# Fitting a nanobody to an aminopeptidase P N-terminal domain

The surface this nanobody covers is one face of a helix, together with the loops beside it. It belongs to an aminopeptidase P family N-terminal domain-containing protein from Hyphomicrobiales.

Target sequence: MTQPPPFPPPFPVDEYCSRLAALRIIMAERQINLLIVDQFEHMVYFSGYRSTAATYQALLIPLDQQPVAVIRALDAPIFAEKSWFADHVAYADNENPIKVVTETIKARGF

Starting nanobody: QVQLQESGGGLVQAGGSLRLSCAASGSSISGDLAGWYRQAPGKQREFVAISHEDRTVYAGSVKGRFTISRDNAKNTVYLQMNSLEPEDTAVYYCNVLDSEYAYWGQGTQVTVSA

Backbone model:
Amino acid sequence: MTQPPPFPPPFPVDEYCSRLAALRIIMAERQINLLIVDQFEHMVYFSGYRSTAATYQALLIPLDQQPVAVIRALDAPIFAEKSWFADHVAYADNENPIKVVTETIKARGF
Amino acid sequence: QVQLQESGGGLVQAGGSLRLSCAASGSSISGDLAGWYRQAPGKQREFVAISHEDRTVYAGSVKGRFTISRDNAKNTVYLQMNSLEPEDTAVYYCNVLDSEYAYWGQGTQVTVSA
Repeated sequence: MTQPPPFPPPFPVDEYCSRLAALRIIMAERQINLLIVDQFEHMVYFSGYRSTAATYQALLIPLDQQPVAVIRALDAPIFAEKSWFADHVAYADNENPIKVVTETIKARGF
Repeated sequence: QVQLQESGGGLVQAGGSLRLSCAASGSSISGDLAGWYRQAPGKQREFVAISHEDRTVYAGSVKGRFTISRDNAKNTVYLQMNSLEPEDTAVYYCNVLDSEYAYWGQGTQVTVSA
């Protein structure tokens, strides 16, 4: 990348890959195929994205696929800037974010 | 401190096989979490396989075709890749995580031609 943002990302991509690898070993041990991460500090830990939204946002972390975030549409540009992974589903303010999560889980085959 | 060197990449036709090696030096990697990742041009790095003790996890796209393994006597991690497809074309990186640090190799190119 040619220029970092005004606040550099907390950690390089390699660090987030390692955090996910450790998590996936624990998920496999406990027979968990999908982890939904919706606490702000945990979302930062696994993605680098700090949510400031008043509405529900989450990371969906499947055992054997790439993660995807469910993000408020107005915050999607910030997610794209701060997160080491890009895949997300944006919801409009008139949508129910819980329904978007459940629909995303079904659509991605989680 | 651990240093990792990947080898075994190259050009192979679809349906073929390759075995990647990741030789570690500096310290034993026995007991550490080890993994393989790949990155195709213009795409984000994605995990391929990870292993710790008796646990393995494979990305769904490679399950059944790729196998991660270790040889602790050689301090080396392997990735056996069978039934290769053009979509497997990428730079492949190995990674080792101990309790404090993640170590990465420089990568080895795998190219699968139709």

All structures and binding changes described here are computed predictions, not laboratory measurements. Residues are numbered sequentially along each chain, without an antibody numbering scheme.

At the start, the binder's CDR1 and CDR2 cover target Ala21, Ala22 and Ile25 on the helix, while its framework reaches target Asp14, Cys17 and the loop around Asp64. Each variant is built on the template, meaning the best design so far, and compared with it.

## CDR2 between the helix and the loop

Val57Ser puts a small polar side chain where the binder rests against target Leu63. Is it true that this impairs predicted recognition? It is not; recognition stays steady, and the template keeps valine. The binder adopts a different pose, with Ser57 touching target Ile25 and hydrogen-bonding to the backbone of target Glu29. These contacts may make up for the one given up.

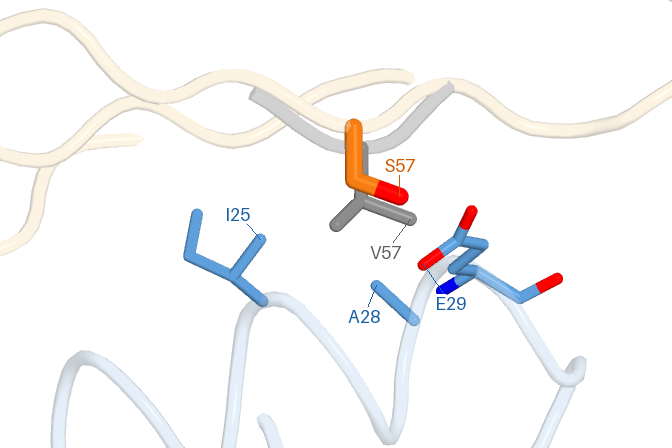
Val57Ser is shown near target Ile25, Ala28 and Glu29 (blue), with the old side chain gray, the new one orange and the old binder laid onto the new pose. Dashes in these pictures mark polar contacts in a single prediction; some don't hold up in repeat predictions, and the text doesn't count them.

His52Ala removes a CDR2 ring that lies against target Ile25. Which should bind more strongly, variant or template? Neither; they look equivalent in the prediction, so histidine stays. Alanine still reaches target Ile25, which suggests that this contact does not need the ring.

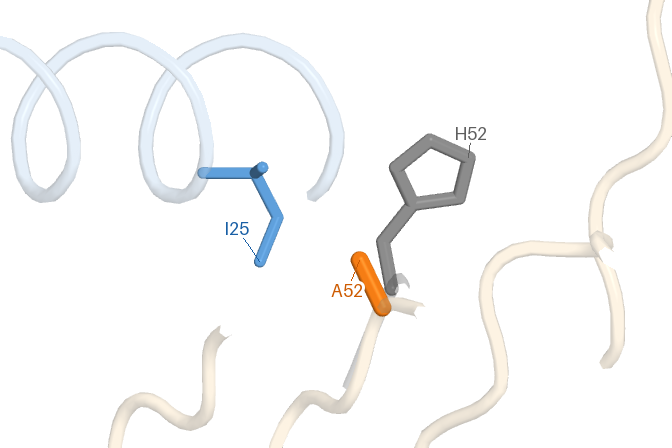
His52Ala is shown beside target Ile25.

Tyr58Gln exchanges a CDR2 aromatic that only grazes target Asp64 for a flexible amide. Would this variant bind less well? No, it is predicted to bind about as well, and it is not carried forward. Gln58 is just as peripheral. Binder Ile50 loses touch with target Arg24, and binder Arg55 with target Ile25, at no evident cost.

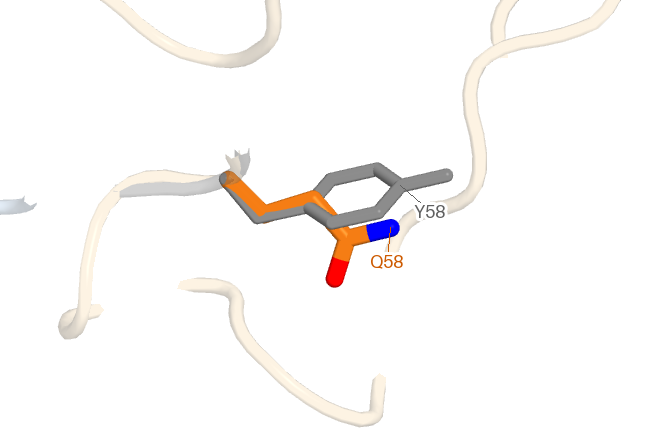
Tyr58Gln is shown with no target residue near enough to draw.

Tyr58Phe keeps that ring near target Asp64 but removes its hydroxyl. Does modelled recognition suffer? No, it holds level, and tyrosine remains. Phenylalanine also just brushes target Asp64, so this side chain probably contributes little to the interface.

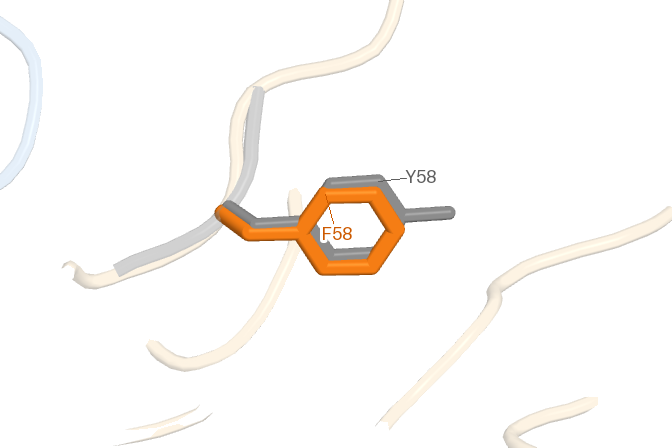
Tyr58Phe is shown without target residues, as none lies close enough.

## CDR1 and its neighbours on the helix face

Leu33Asp puts a negative charge in CDR1, where leucine covers target Ala21, Ala22 and Ile25. Which is expected to hold the target more tightly? The template, by a wide margin, and the replacement is dropped. The variant has no reliable pose from which to read contacts. A likely reason is that burying a carboxylate strips away its water, and these three nonpolar side chains offer nothing in return.

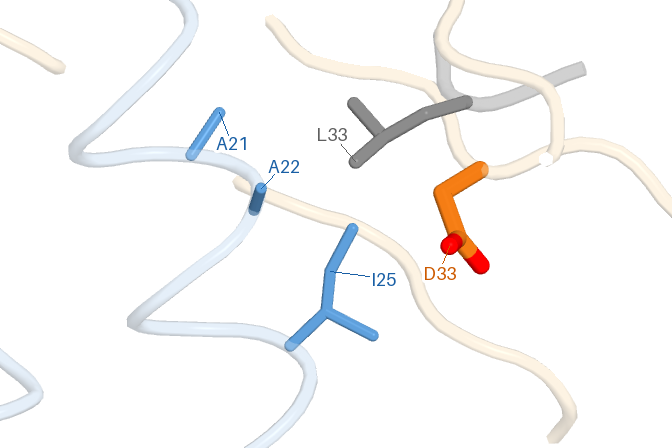
Leu33Asp is shown with target Ala21, Ala22 and Ile25.

Arg55Lys preserves the positive charge of a CDR2 residue lying along target Ile25 and Glu29. Would binding weaken? No, predicted binding is about the same, and the template is unchanged. Lysine touches only Glu29 of that pair, while binder Arg45 gains contact with target Cys17. The two long, basic side chains appear interchangeable here.

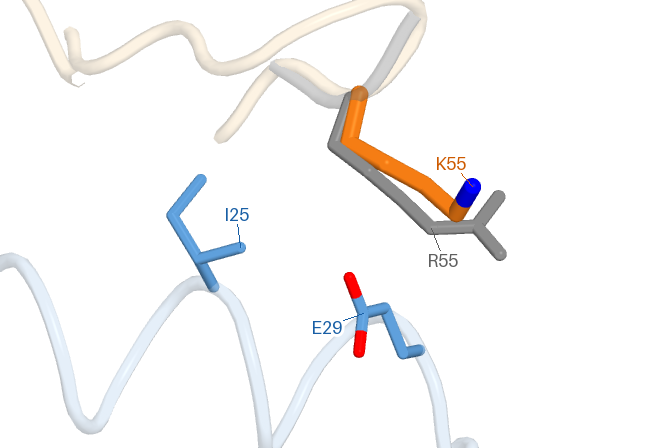
Arg55Lys is shown with target Ile25 and Glu29.

Leu33Met and His52Ile together replace the leucine over target Ala21, Ala22 and Ile25 and the histidine beside that same Ile25. Is it fair to expect impaired recognition? Yes, it is predicted to be severely impaired, and neither replacement is kept. No trustworthy pose emerges. Both new residues are hydrophobic, so shape may matter as well as polarity, but the loss cannot be assigned to either one.

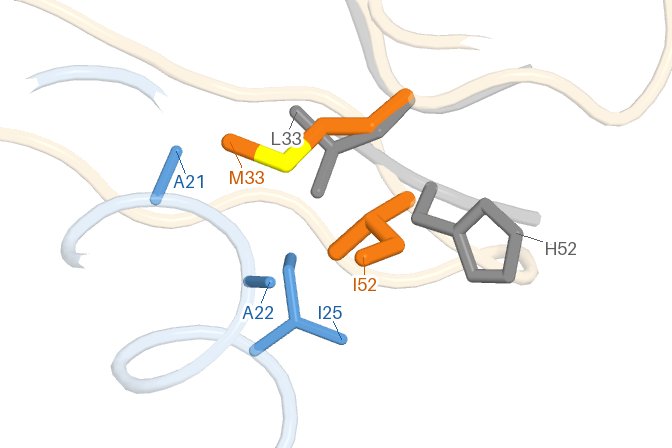
Leu33Met and His52Ile are shown near target Ala21, Ala22 and Ile25, with the variant laid onto the template's pose.

## CDR2 and CDR3 around the helix

Ile50Phe enlarges a CDR2 residue touching target Ala21, Arg24 and Ile25, while Asn95Leu changes a CDR3 residue that skims target Ser18. Does variant or template bind more strongly? They are modelled as equivalent, so the template stands. Phe50 retains only target Ala21, and Leu95 lightly touches target Ser18 and Ala21. Binder Arg45 gains target Cys17, but binder Leu33, Arg55 and Leu97 lose target Ala22, Ile25 and Ser18, respectively. The contacts do not explain why these losses are tolerated.

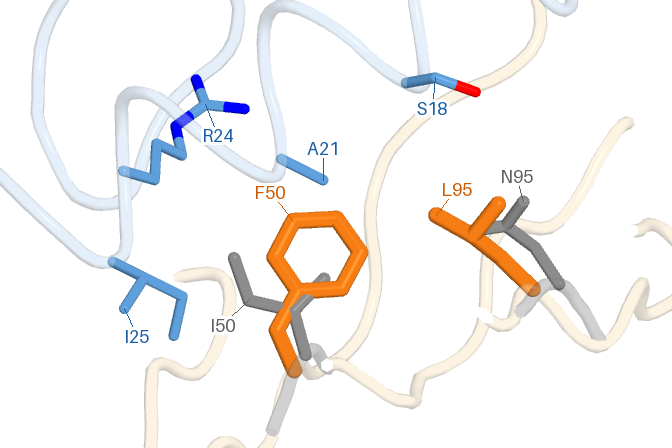
Ile50Phe and Asn95Leu are shown with target Ser18, Ala21, Arg24 and Ile25.

Ala59His and Leu97Phe introduce rings at a CDR2 position that hardly reaches target Asp64 and a CDR3 position resting on target Ser18. Would this variant bind less well? No, it is predicted to bind better, and it becomes the template. His59 meets target Gln65, and Phe97 stays on target Ser18. Binder Val57 picks up target Arg24, while binder Lys63 loses its salt bridge to target Asp64. The larger side chains may cover more surface, though their separate contributions are unknown.

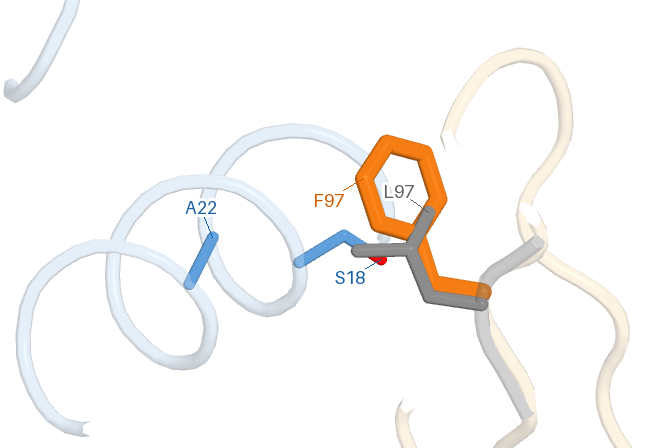
Leu97Phe is shown with target Ser18 and Ala22.

## CDR1 over the paired alanines

Leu33Ile reshapes the side chain that now touches target Ala21 and Ala22, and Tyr58Arg adds a charge where tyrosine grazes target Asp64. Is recognition impaired? No, computed recognition holds steady, and both replacements are left behind. Ile33 touches both alanines and target Ile25. Arg58 forms no salt bridge and scarcely contacts target Asp64, so an opposite charge nearby is apparently not enough.

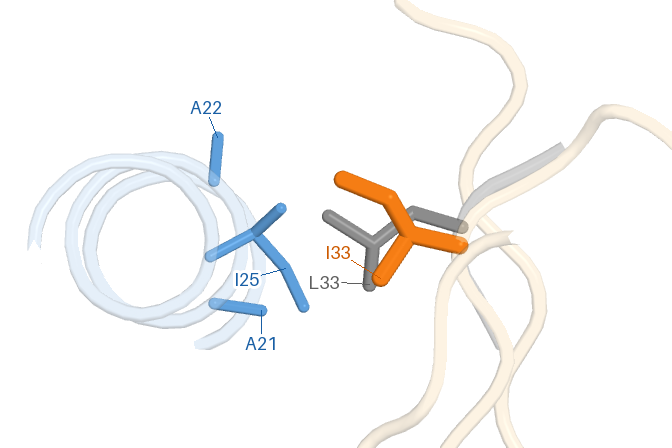
Leu33Ile is shown with target Ala21, Ala22 and Ile25.

Leu33Phe places an aromatic ring where leucine meets target Ala21 and Ala22. Which is the stronger binder? The variant appears stronger in the prediction and becomes the template. Phe33 lies against target Ala22 and Ile25, where a broad, flat ring plausibly fits better than a branched chain. Elsewhere, binder Arg45 and Phe47 gain backbone hydrogen bonds to target Gln66, and binder Val57 reaches target Ile25.

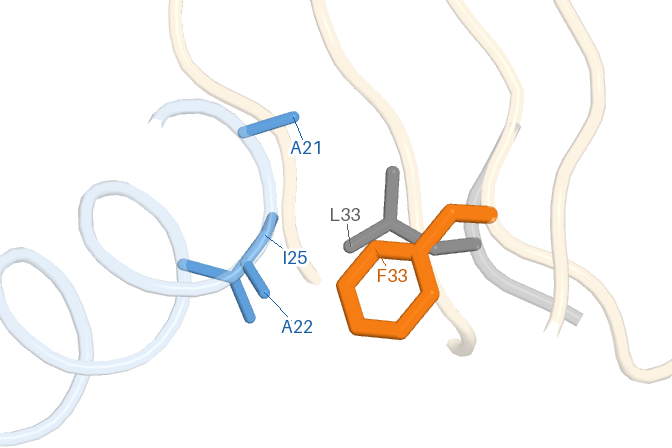
Leu33Phe is shown beside target Ala21, Ala22 and Ile25.

Phe33Tyr adds a hydroxyl to the ring on target Ala22 and Ile25. Would that weaken binding? No, the variant is expected to bind about as well, and phenylalanine stays. Tyrosine makes the same contacts, suggesting that the ring does the work and the hydroxyl is merely tolerated.

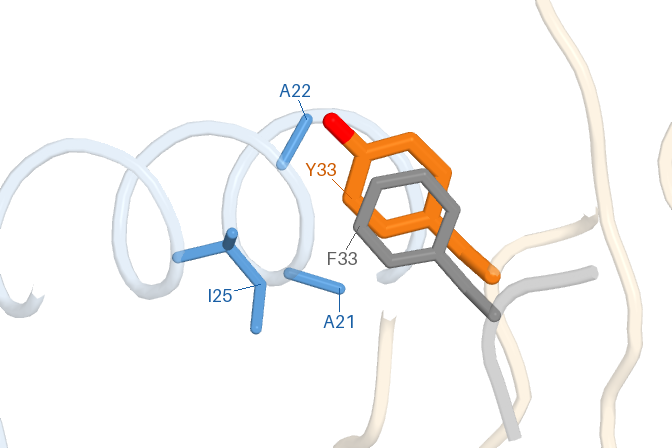
Phe33Tyr is shown with target Ala21, Ala22 and Ile25.

Phe33Gln trades the ring on target Ala22 and Ile25 for a polar amide. Is it true that recognition suffers? It is; predicted recognition declines, and the template keeps its ring. Gln33 touches target Ala21 and Ala22 and hydrogen-bonds to the latter's backbone. Binder Phe97 loses a contact that it makes with target Ala21 in the template. The hydrogen bond seems a poor substitute for nonpolar coverage.

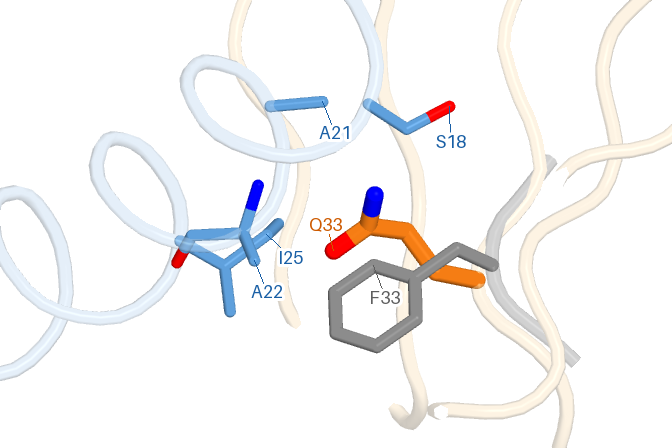
Phe33Gln is shown with target Ser18, Ala21, Ala22 and Ile25.

## Around target Ile25 and Glu29

Arg55Thr puts a short, neutral side chain where arginine runs along target Ile25 and Glu29. Which binds more strongly, variant or template? The prediction favors the variant, which becomes the template. Thr55 keeps both contacts and adds a hydrogen bond to target Glu29. Since lysine brings no gain here, a well-placed hydroxyl on a less flexible side chain may be worth more than a positive charge.

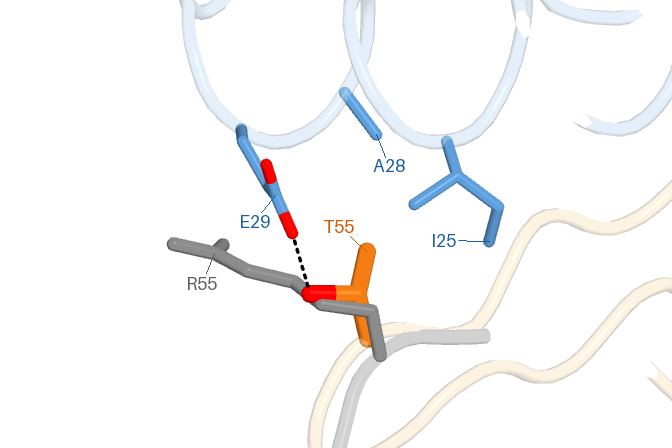
Arg55Thr is shown with target Ile25, Ala28 and Glu29.

Phe33Leu removes the ring from target Ala22 and Ile25, while Val57Thr adds polarity against target Arg24, Ile25 and Leu63. Would this variant bind less well? Yes, modelled binding is weaker, and the pair is discarded. Leu33 touches target Ala21 and Ala22, Thr57 keeps only target Leu63, and binder Phe97 loses target Ala21. Reduced coverage of target Ile25 may be responsible. That fits the earlier advantage of phenylalanine over leucine, though threonine's share cannot be separated.

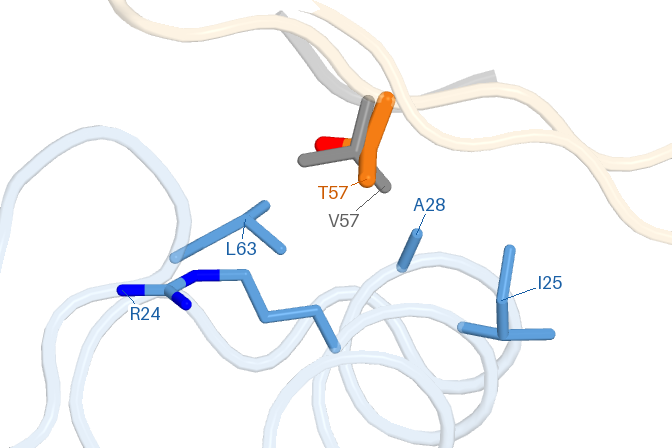
Val57Thr is shown with target Arg24, Ile25, Ala28 and Leu63.

Ser51Pro changes a CDR2 residue in only glancing contact with target Ile25. Does this impair recognition? Yes, predicted recognition falls sharply, and serine is retained. The variant cannot be placed on the target with confidence. Proline restricts the backbone and lacks an amide hydrogen, so it may distort the segment that positions binder Ile50 and His52.

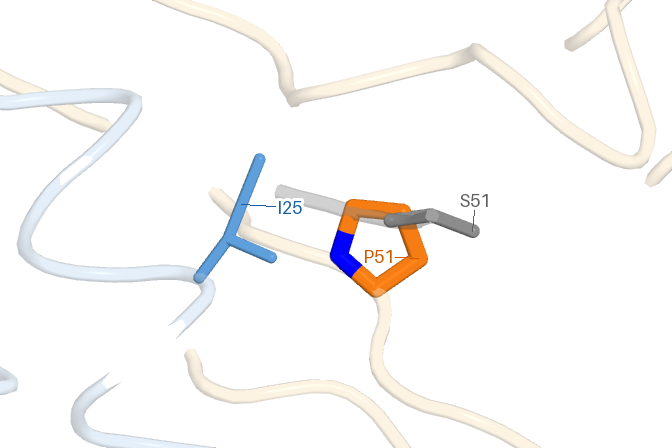
Ser51Pro is shown beside target Ile25.

## The interface as a whole

The best design carries Leu33Phe, Arg55Thr, Ala59His and Leu97Phe. Its interface is modelled with confidence, and it is predicted to bind far better than the starting nanobody.

Final sequence: QVQLQESGGGLVQAGGSLRLSCAASGSSISGDFAGWYRQAPGKQREFVAISHEDTTVYHGSVKGRFTISRDNAKNTVYLQMNSLEPEDTAVYYCNVFDSEYAYWGQGTQVTVSA

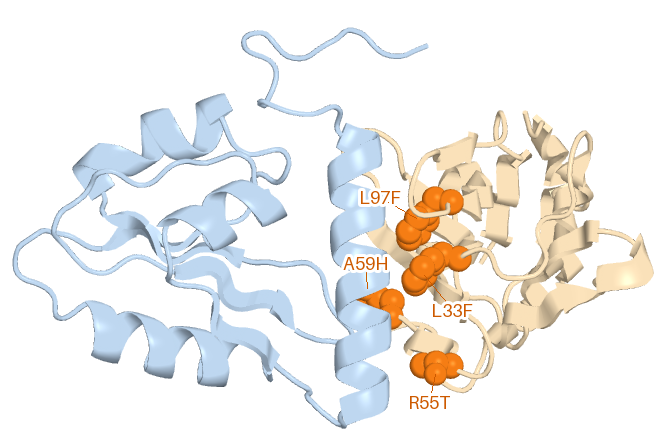
The final complex is shown with the target pale blue, the binder pale orange and the side chains that differ from the start as orange spheres.

The predictions favor nonpolar coverage of the target helix. Binder position 33 does best with an aromatic ring, phenylalanine or tyrosine, over target Ala22 and Ile25, while binder Ile50 and Val57 cover target Arg24 and Ile25. At binder position 55, threonine hydrogen-bonding to target Glu29 is preferred to a long basic residue. Binder His59 and Phe97 are favored as a pair, the first against target Asp64 and Gln65, the second against target Ser18 and Ala21.

The unvaried framework completes the modelled interface. Binder Tyr37 and Trp104 meet target Cys17, binder Phe47 and Gly60 hold the loop around target Asp64, and binder Gln44 hydrogen-bonds to the backbone of target Trp84 and Ala86.

Binder position 58 tolerates varied side chains, and position 52 accepts alanine. In the binder, the predictions argue against aspartate or glutamine at position 33, proline at position 51, and the combinations of Met33 with Ile52 and Leu33 with Thr57.